# Fitting a minibinder to a DUF86 protein

The site on this DUF86 domain-containing protein from Polyangia mixes aromatic rings and aliphatic side chains with charged and polar groups. A binder has to cover the greasy parts without stranding polar atoms away from water or a hydrogen-bond partner. The candidate here is a 70-residue minibinder with two helices joined by a loop.

Target sequence: MTQEQLWSKLDVLKANLDKLARVPAGSLEEFTGDFRNVASTLYLLQTSIQALIDLGSVIVASRALPTPRTSHDVFARLEEAELLPPGTAARFSPIVGFRNRVVHLYDRIDERRVYEILTVHRQDLAELADLLLAALEQPES

Starting binder: QSKKEKKKKKIIKAIKAFAEFMLEIFKEMIKNEENAENEDEPPMTPEERANLMIITFALFLKHIKKILKQ

Structure prediction before any mutation:
């Protein structure tokens, strides 16, 4: 993936996070009252979290860091290299776990958990995007 | 109006909403493919389309089951 492709993915990610902010979610009843709210949120979360993992993986490779064994390890490698603040990998580990479950458990979707991620943790995704952007812009030393 | 008729109206409304939403997804897919060569915005990948369709269908069925159990 080229540098230009990375920046294009960041722009799409930011657009997806903006779309998540516009999903009707003033209450759990409003959110779950239209299955399209939940479907759109799951789709946008899944694609946004995968994009964050992909961006992190490209940075790991471009800095010749040790190859991650799991999606969680991606952010750990960046943190160990001081490209992400201390505690970042642990902070975002639950979001990676959520994405893995969503892909494989369509008939067991917990709509209350989705609502919680949308309303409480959406800013965490935006912050991780900004941290990865800052890591991309750091000069190699 | 009986409880069965109220449930039937809710199910018909849900089917209409599902069909309209799926039509919007399909129209966006066609628009993106027609414009892919002429725009910078990347189209939805086949995997992304499949995931959205599967997720939407699963949630629609869950909604129908909820109506039937009321």
């Amino acid at each position: 993936m080229t540098q230009e492709q990375l920046w294009s993915k960041l722009d799409v990610l930011k657009a997806n996070l903006d779309k998540l902010a516009r999903v009707p979610a003033g209450s759990l009843e409003e959110f779950t009252g239209d299955f399209r709210n939940v479907a759109s949120t799951l789709y946008l979360l899944q694609t946004s979290i995968q994009a964050l993992i992909d961006l992190g993986s490209v940075i790991v490779a471009s800095r010749a860091l040790p190859t991650p064994r799991t999606s969680h390890d991606v952010f750990a490698r960046l943190e160990e290299a001081e490209l992400l603040p201390p505690g970042t990998a642990a902070r975002f580990s639950p979001i990676v776990g959520f994405r893995n479950r969503v892909v494989h458990l369509y008939d067991r979707i917990d709509e209350r958990r989705v609502y919680e991620i949308l309303t409480v943790h959406r800013q965490d995704l935006a912050e991780l995007a900004d941290l990865l952007l800052a890591a991309l812009e750091q000069p190699e030393s | 109006q009986s409880k069965k008729e109220k449930k039937k109206k809710k199910i018909i409304k849900a089917i209409k909403a599902f069909a309209e939403f799926m039509l919007e997804i399909f129209k966006e897919m066609i628009k993106n493919e027609e414009n892919a060569e002429n725009e910078d915005e990347p189209p939805m990948t086949p995997e992304e389309r499949a995931n959205l369709m599967i997720i939407t269908f699963a949630l629609f069925l869950k909604h129908i089951k909820k109506i039937l159990k009321q």

All structures and effects are computed, not measured, and each outcome comes from comparing predicted interfaces. Every mutation is in the binder and is made on the baseline, the best design so far.

## F21Y/M44L

Set against the starting baseline, F21Y/M44L is predicted to bind equally well. In helix 1, Y21 keeps phenylalanine's contact with target R36, adds A39 and hydrogen-bonds to the S40 backbone. In the loop, L44 touches target T47 as well as Y43. The extra contacts bring no net gain, and neither mutation is kept.

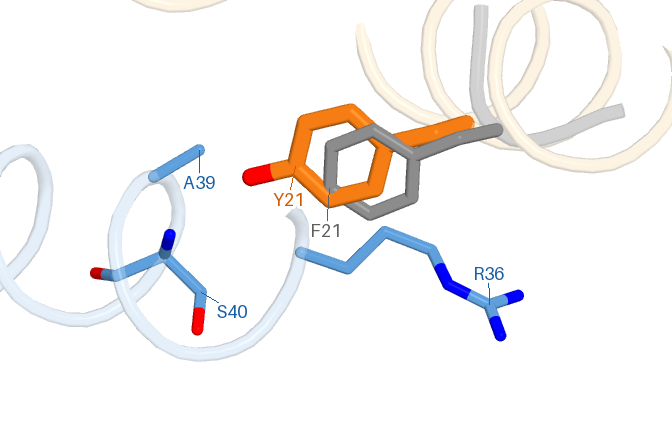
F21Y beside target R36, A39 and S40, with the old side chain gray, the new one orange and target residues blue. In every panel, a dashed line is a polar contact in that particular model; the discussion ignores those that don't recur across predictions.

## L59W

For L59W, the prediction is reduced binding. L59, in helix 2, nestles against target V38, A39 and I109, while the variant cannot be placed reliably. Tryptophan is probably too bulky for this aliphatic patch, and leucine stays.

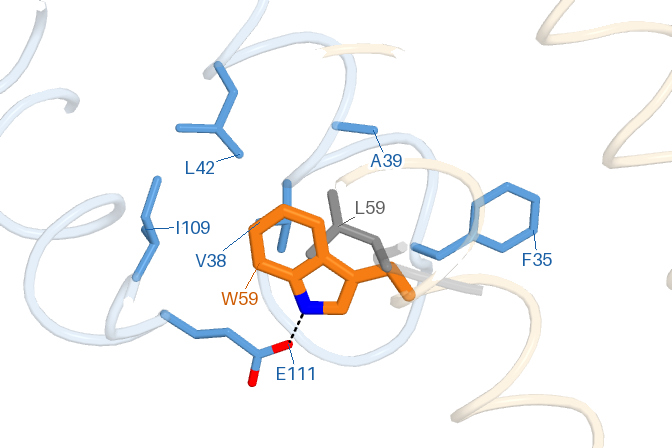
L59W near target V38, A39 and I109.

## I55V/F60N

With I55V/F60N, the binder is expected to hold the target less strongly. In the baseline, I55 lies against target Y106 and F60 against target F35. The variant has no dependable pose; both mutations remove nonpolar surface, so either could be responsible. Both are dropped.

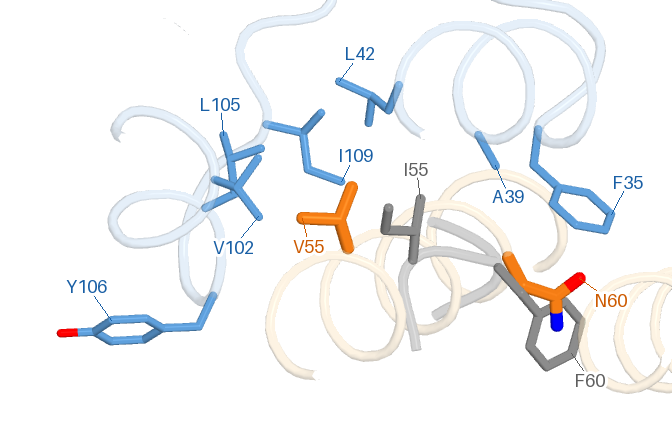
I55V and F60N with target F35, Y106 and I109.

## F21E/K62Y

Compared with the baseline, F21E/K62Y has weaker computed binding and is set aside. It gives up the ring against target R36 and the lysine that hydrogen-bonds to the target I109 backbone. Glutamate could in principle pair with arginine, but no trustworthy pose supports that here.

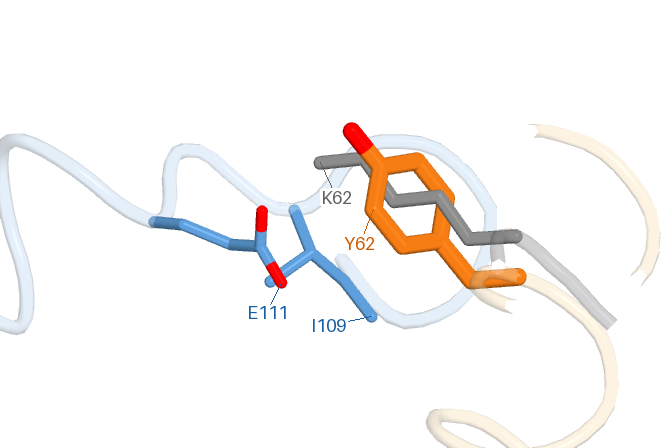
K62Y near target I109 and E111.

## F18R/F21Y/I54V/F60H

The predicted call on F18R/F21Y/I54V/F60H is weaker binding, so the baseline stands. Binder F18 and F60 both rest on target F35, while F21 meets target R36 and I54 meets target Y106. The new arrangement is uncertain. More polar neighbors plausibly suit F35 poorly, though no mutation is isolated.

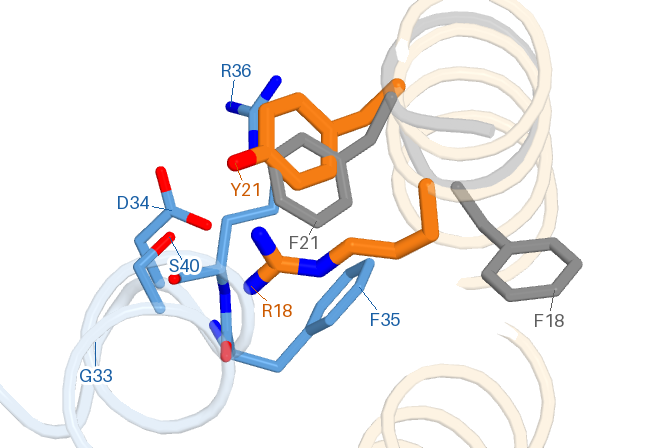
F21Y and F18R overlaid on the baseline pose, near target F35, R36 and S40.

## E48N/F60E

A binder carrying E48N/F60E is predicted to bind less strongly and is not retained. Baseline E48 only grazes target T47, whereas F60 sits against target F35. Putting a carboxylate beside that ring seems the likelier cost, but there is no reliable pose to check.

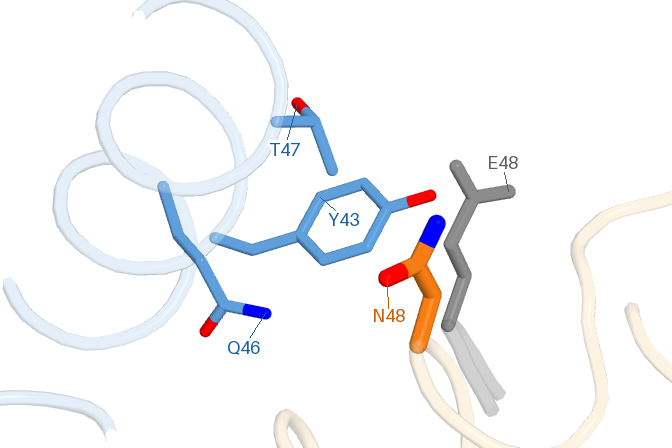
E48N near target Y43, Q46 and T47.

## I54V/H63Q

Against the baseline, I54V/H63Q comes out better in predicted binding. V54 still touches target Y106. Where H63 leans on target F35, Q63 hydrogen-bonds to that residue's backbone. The flexible amide may explain the gain, although the mutations are not separated. Both enter the baseline.

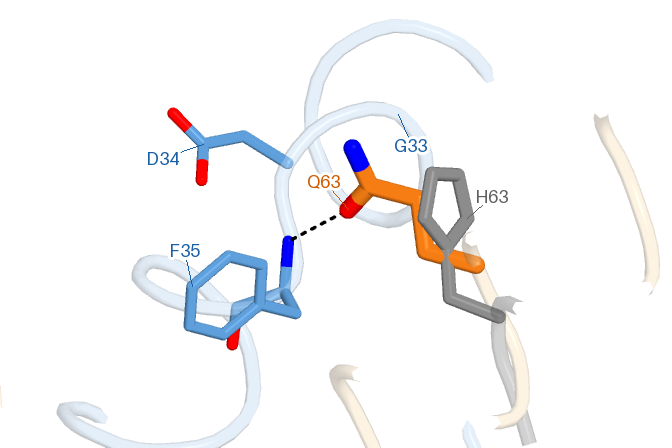
H63Q beside target G33, D34 and F35.

## A14I

For A14I, the prediction is enhanced binding, and the mutation is kept. Alanine in helix 1 scarcely reaches target F35; isoleucine packs against it, probably burying more of the ring. Elsewhere, binder F21, M44 and E48 gain contacts with target F35, T47 and Q46, respectively.

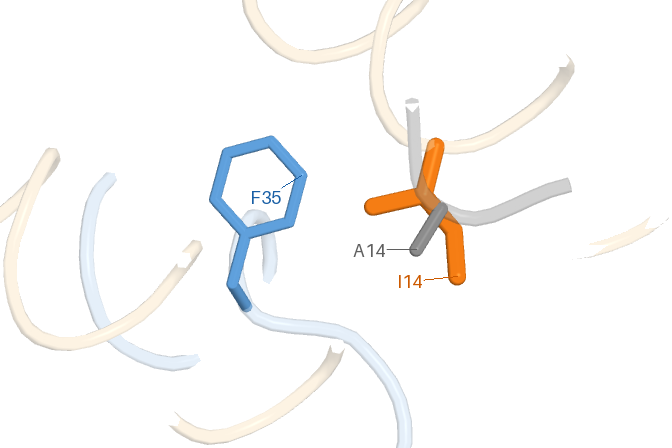
A14I next to target F35.

## I55K

With I55K, the binder is expected to bind far less strongly. In the current baseline, I55 presses against target I109. The variant finds no convincing pose, probably because burying a charge on this hydrophobic surface is costly. Isoleucine stays.

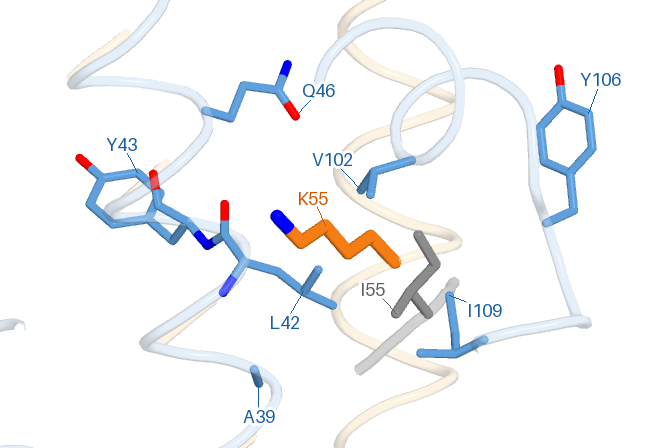
I55K overlaid on the baseline pose, among target L42, Y106 and I109.

## A17L/I25L

Relative to the baseline, A17L/I25L has better modelled binding. L17 lies against target R36 alone, where alanine also touches F35. L25 reaches target Y43, whereas I25 has no stable partner, and binder E48 loses its contact with target Q46. Leucine's shape and helix-forming tendency may both help. The pair is carried forward.

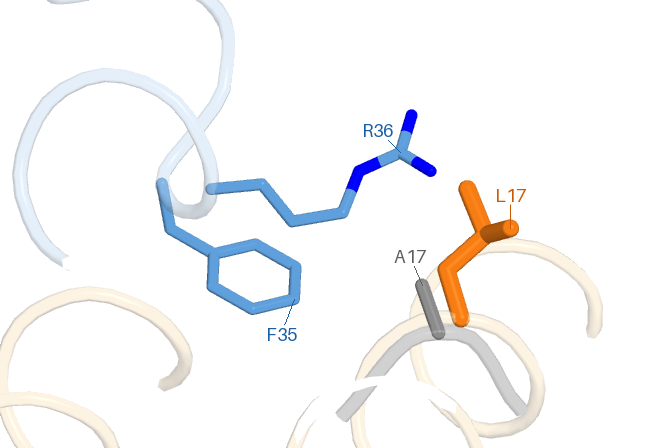
A17L beside target F35 and R36.

## L17Y/F21I/N32I/I55L

The computed verdict on L17Y/F21I/N32I/I55L is sharply reduced binding, and all are discarded. I21 keeps target F35 and R36 but loses phenylalanine's reach to A39 and S40. I32 forfeits a hydrogen bond to target Y43, and L55 trades target L105 for L42. Binder Y17 and Q63 gain packing against target F35, evidently without making up the difference.

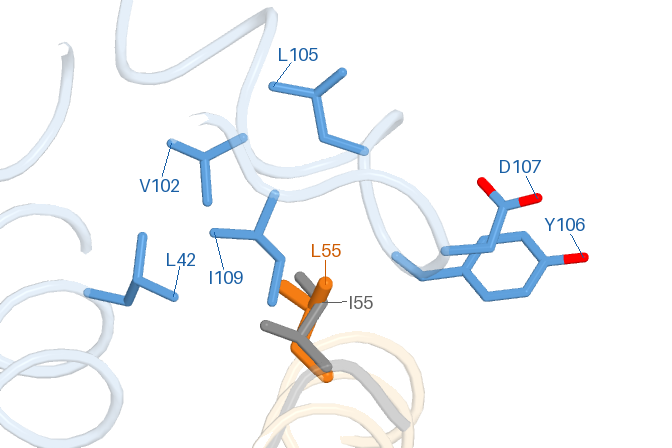
I55L among target L42, L105, Y106 and I109.

## F21W

Given F21W, the binder is predicted to bind far less strongly. F21 fits among target F35, R36, A39 and S40, while the variant's placement is unresolved. Since tyrosine is tolerated in an earlier design, the space may accept a single ring but not a fused pair. Phenylalanine remains.

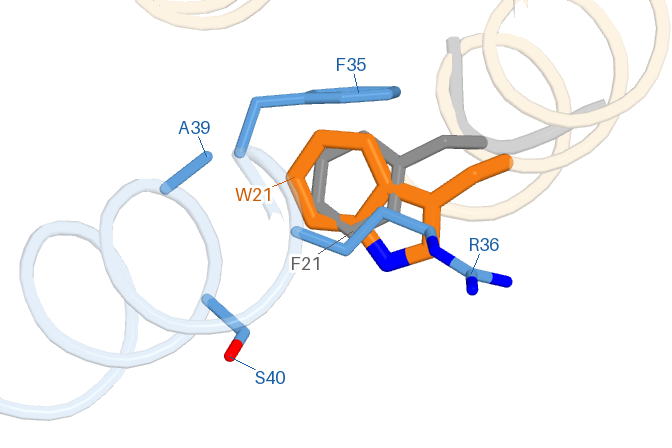
F21W overlaid on the baseline pose, with target F35, R36, A39 and S40.

## N32A/E41K/A58Q/K66R

Weighed against the baseline, N32A/E41K/A58Q/K66R is predicted to bind better and replaces it. E41K removes a negative loop charge near target D54, leaving a lysine that brushes target Q50. From previously unengaged positions, R66 hydrogen-bonds to the target T32 backbone and Q58 skims target Y106 and D107. A32 gives up the hydrogen bond to target Y43. Relieved repulsion and the new bond may outweigh that loss, but their shares are unknown.

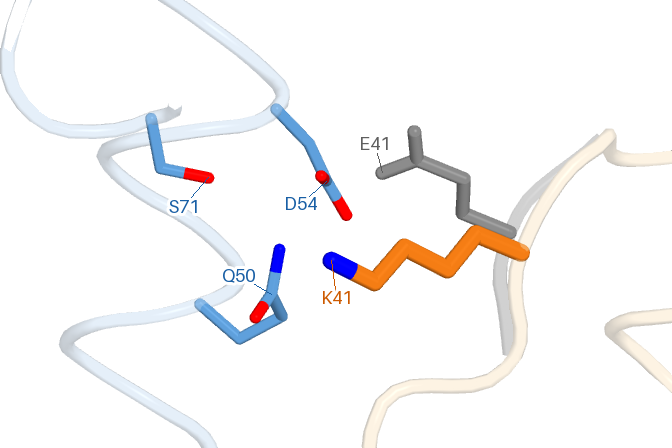
E41K near target Q50, D54 and S71.

## L52K/F60Y

For L52K/F60Y, the prediction is much weaker binding, and neither is adopted. L52 covers target Y43 and F60 meets target F35; the variant has no credible pose. Both mutations bring polar groups to aromatic contacts, and either the charge or the hydroxyl could interfere.

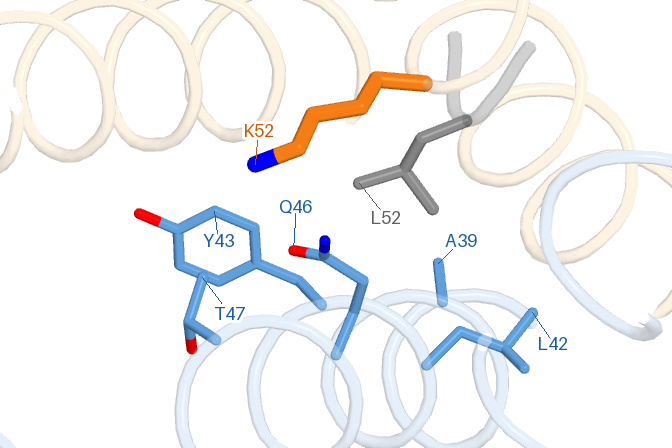
L52K overlaid on the baseline pose, near target L42, Y43 and Q46.

## M44L

With M44L alone, the binder is expected to bind about as strongly. Leucine touches target Y43, Q46 and T47 just as methionine does, suggesting that either nonpolar chain serves. Binder N51, V54 and I55 lose packing against target Y106 at no evident cost. The baseline keeps methionine.

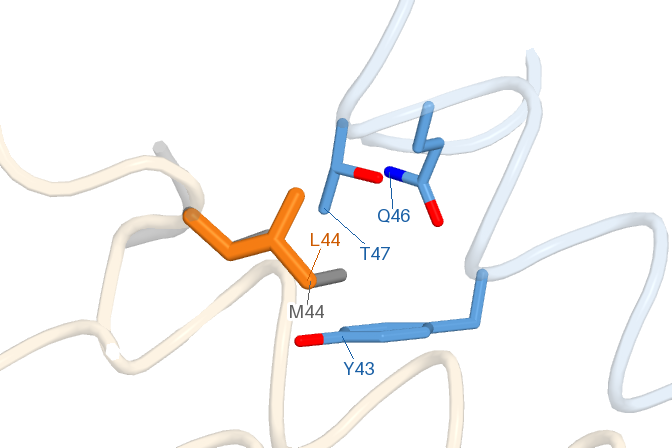
M44L against target Y43, Q46 and T47.

## L17V/N51S/L52Q/L59I

Next to the baseline, L17V/N51S/L52Q/L59I is far worse in computed binding and is rejected. Baseline L17 contacts target R36, L52 contacts target Y43, and L59 spans target F35, V38, A39 and E111. N51 hydrogen-bonds to the target V103 backbone. Shorter reach, added polarity or altered branching could each matter, and the uncertain pose cannot distinguish them.

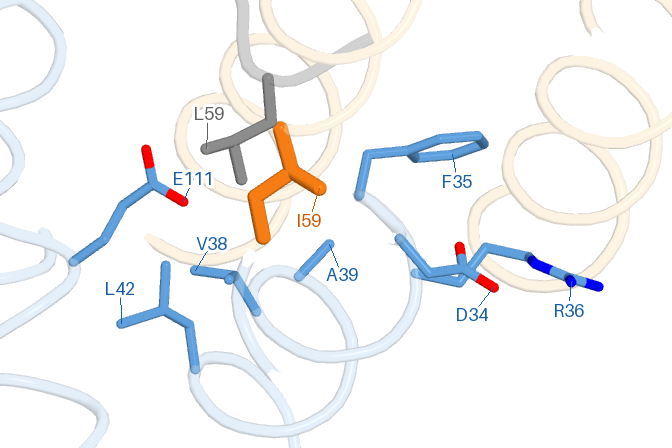
L59I overlaid on the baseline pose, with target F35, V38, A39 and E111.

## F18I/L25M/N38Q/N51M

The predicted effect of F18I/L25M/N38Q/N51M is a large drop in binding, leaving the baseline unchanged. I18 and M25 lose target F35 and Y43, respectively. Q38 loses a backbone hydrogen bond with target Q5, and M51 keeps target Y106 but not the bond to V103. Binder I14, L17 and F21 also shed contacts, while binder E20 settles on target F35 and R36, near the like-charged D34. Helix 1 appears to shift.

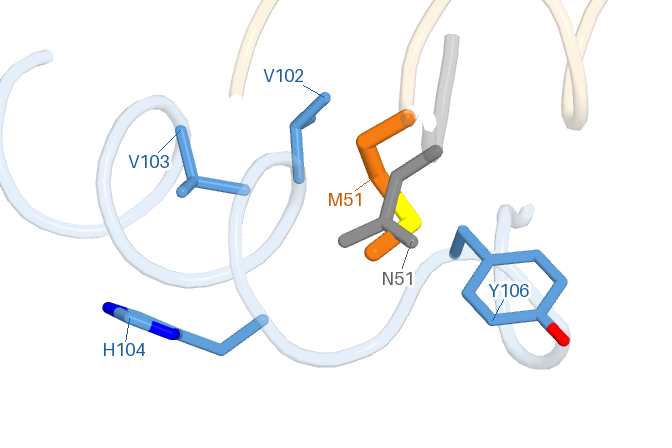
N51M beside target V103 and Y106.

## K10E

A binder with K10E is predicted to bind about as strongly as the baseline. Neither side chain at this helix 1 position makes lasting contact with the target, which probably explains why the charge reversal matters little. Lysine is retained.

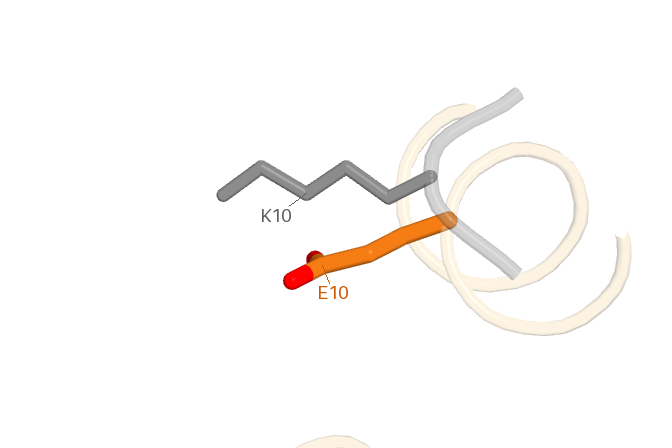
K10E, with no target residue close enough to draw.

## M44L/K62R

Judged against the baseline, M44L/K62R is equivalent in modelled binding and is not carried forward. L44 preserves methionine's contacts. R62 keeps the salt bridge to target E111 and adds a hydrogen bond to the I109 backbone. Binder K41 pairs with target D54, while L59 loses target F35. The added polar contacts yield no clear advantage.

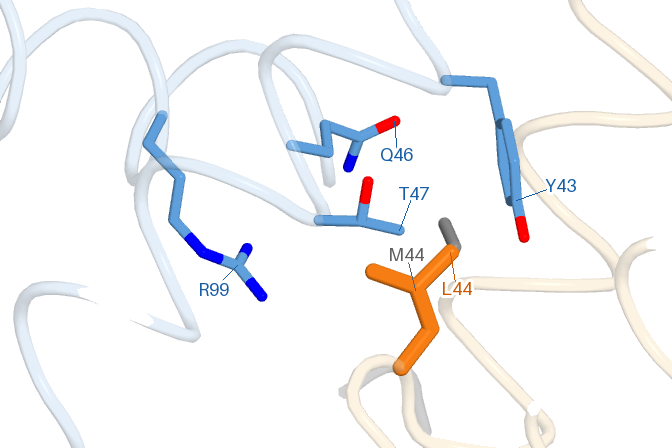
M44L with target Y43, Q46, T47 and R99.

## The final design and what the target wants

The best design carries A14I/A17L/I25L/N32A/E41K/I54V/A58Q/H63Q/K66R. It is predicted to bind far better than the start, with a confidently modelled interface.

Final binder: QSKKEKKKKKIIKIIKLFAEFMLELFKEMIKAEENAENEDKPPMTPEERANLMVITFQLFLKQIKRILKQ

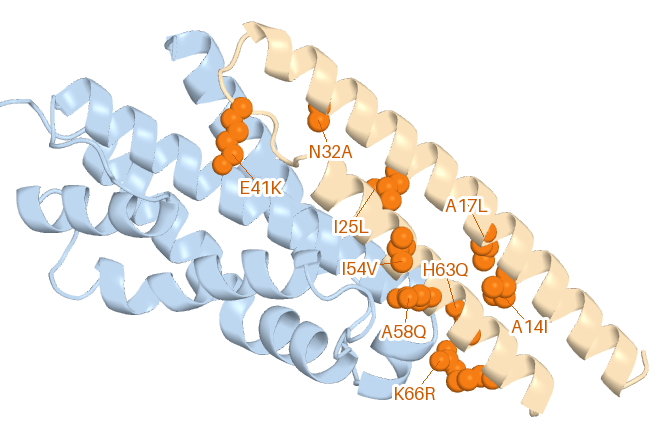
The final complex, with the target pale blue, the binder pale orange and side chains that differ from the start as orange spheres.

The predictions favor a hydrophobic enclosure around target F35, built from binder I14, F18, F21, L59 and F60. Enlarging position 14 to isoleucine is the only gain traced to a single mutation. Further nonpolar cover comes from binder L17 on target R36, from L25, M44 and L52 on target Y43, and from V54 and I55 on target Y106, with I55 also reaching I109. Position 44 accepts methionine or leucine.

Around this core, the favored design bonds to the target backbone through N51, Q63 and R66. Binder E39, E48 and K62 form salt bridges with target K9, R99 and E111, respectively, and position 41 no longer places an acid near target D54. Extra hydrogen bonds do not always improve predicted binding.

The predictions argue most directly against tryptophan at binder positions 21 and 59 and lysine at 55. Designs with polar replacements at 18, 52 or 60 also fall behind, though always alongside other mutations, so these positions are best kept nonpolar and close to their present size.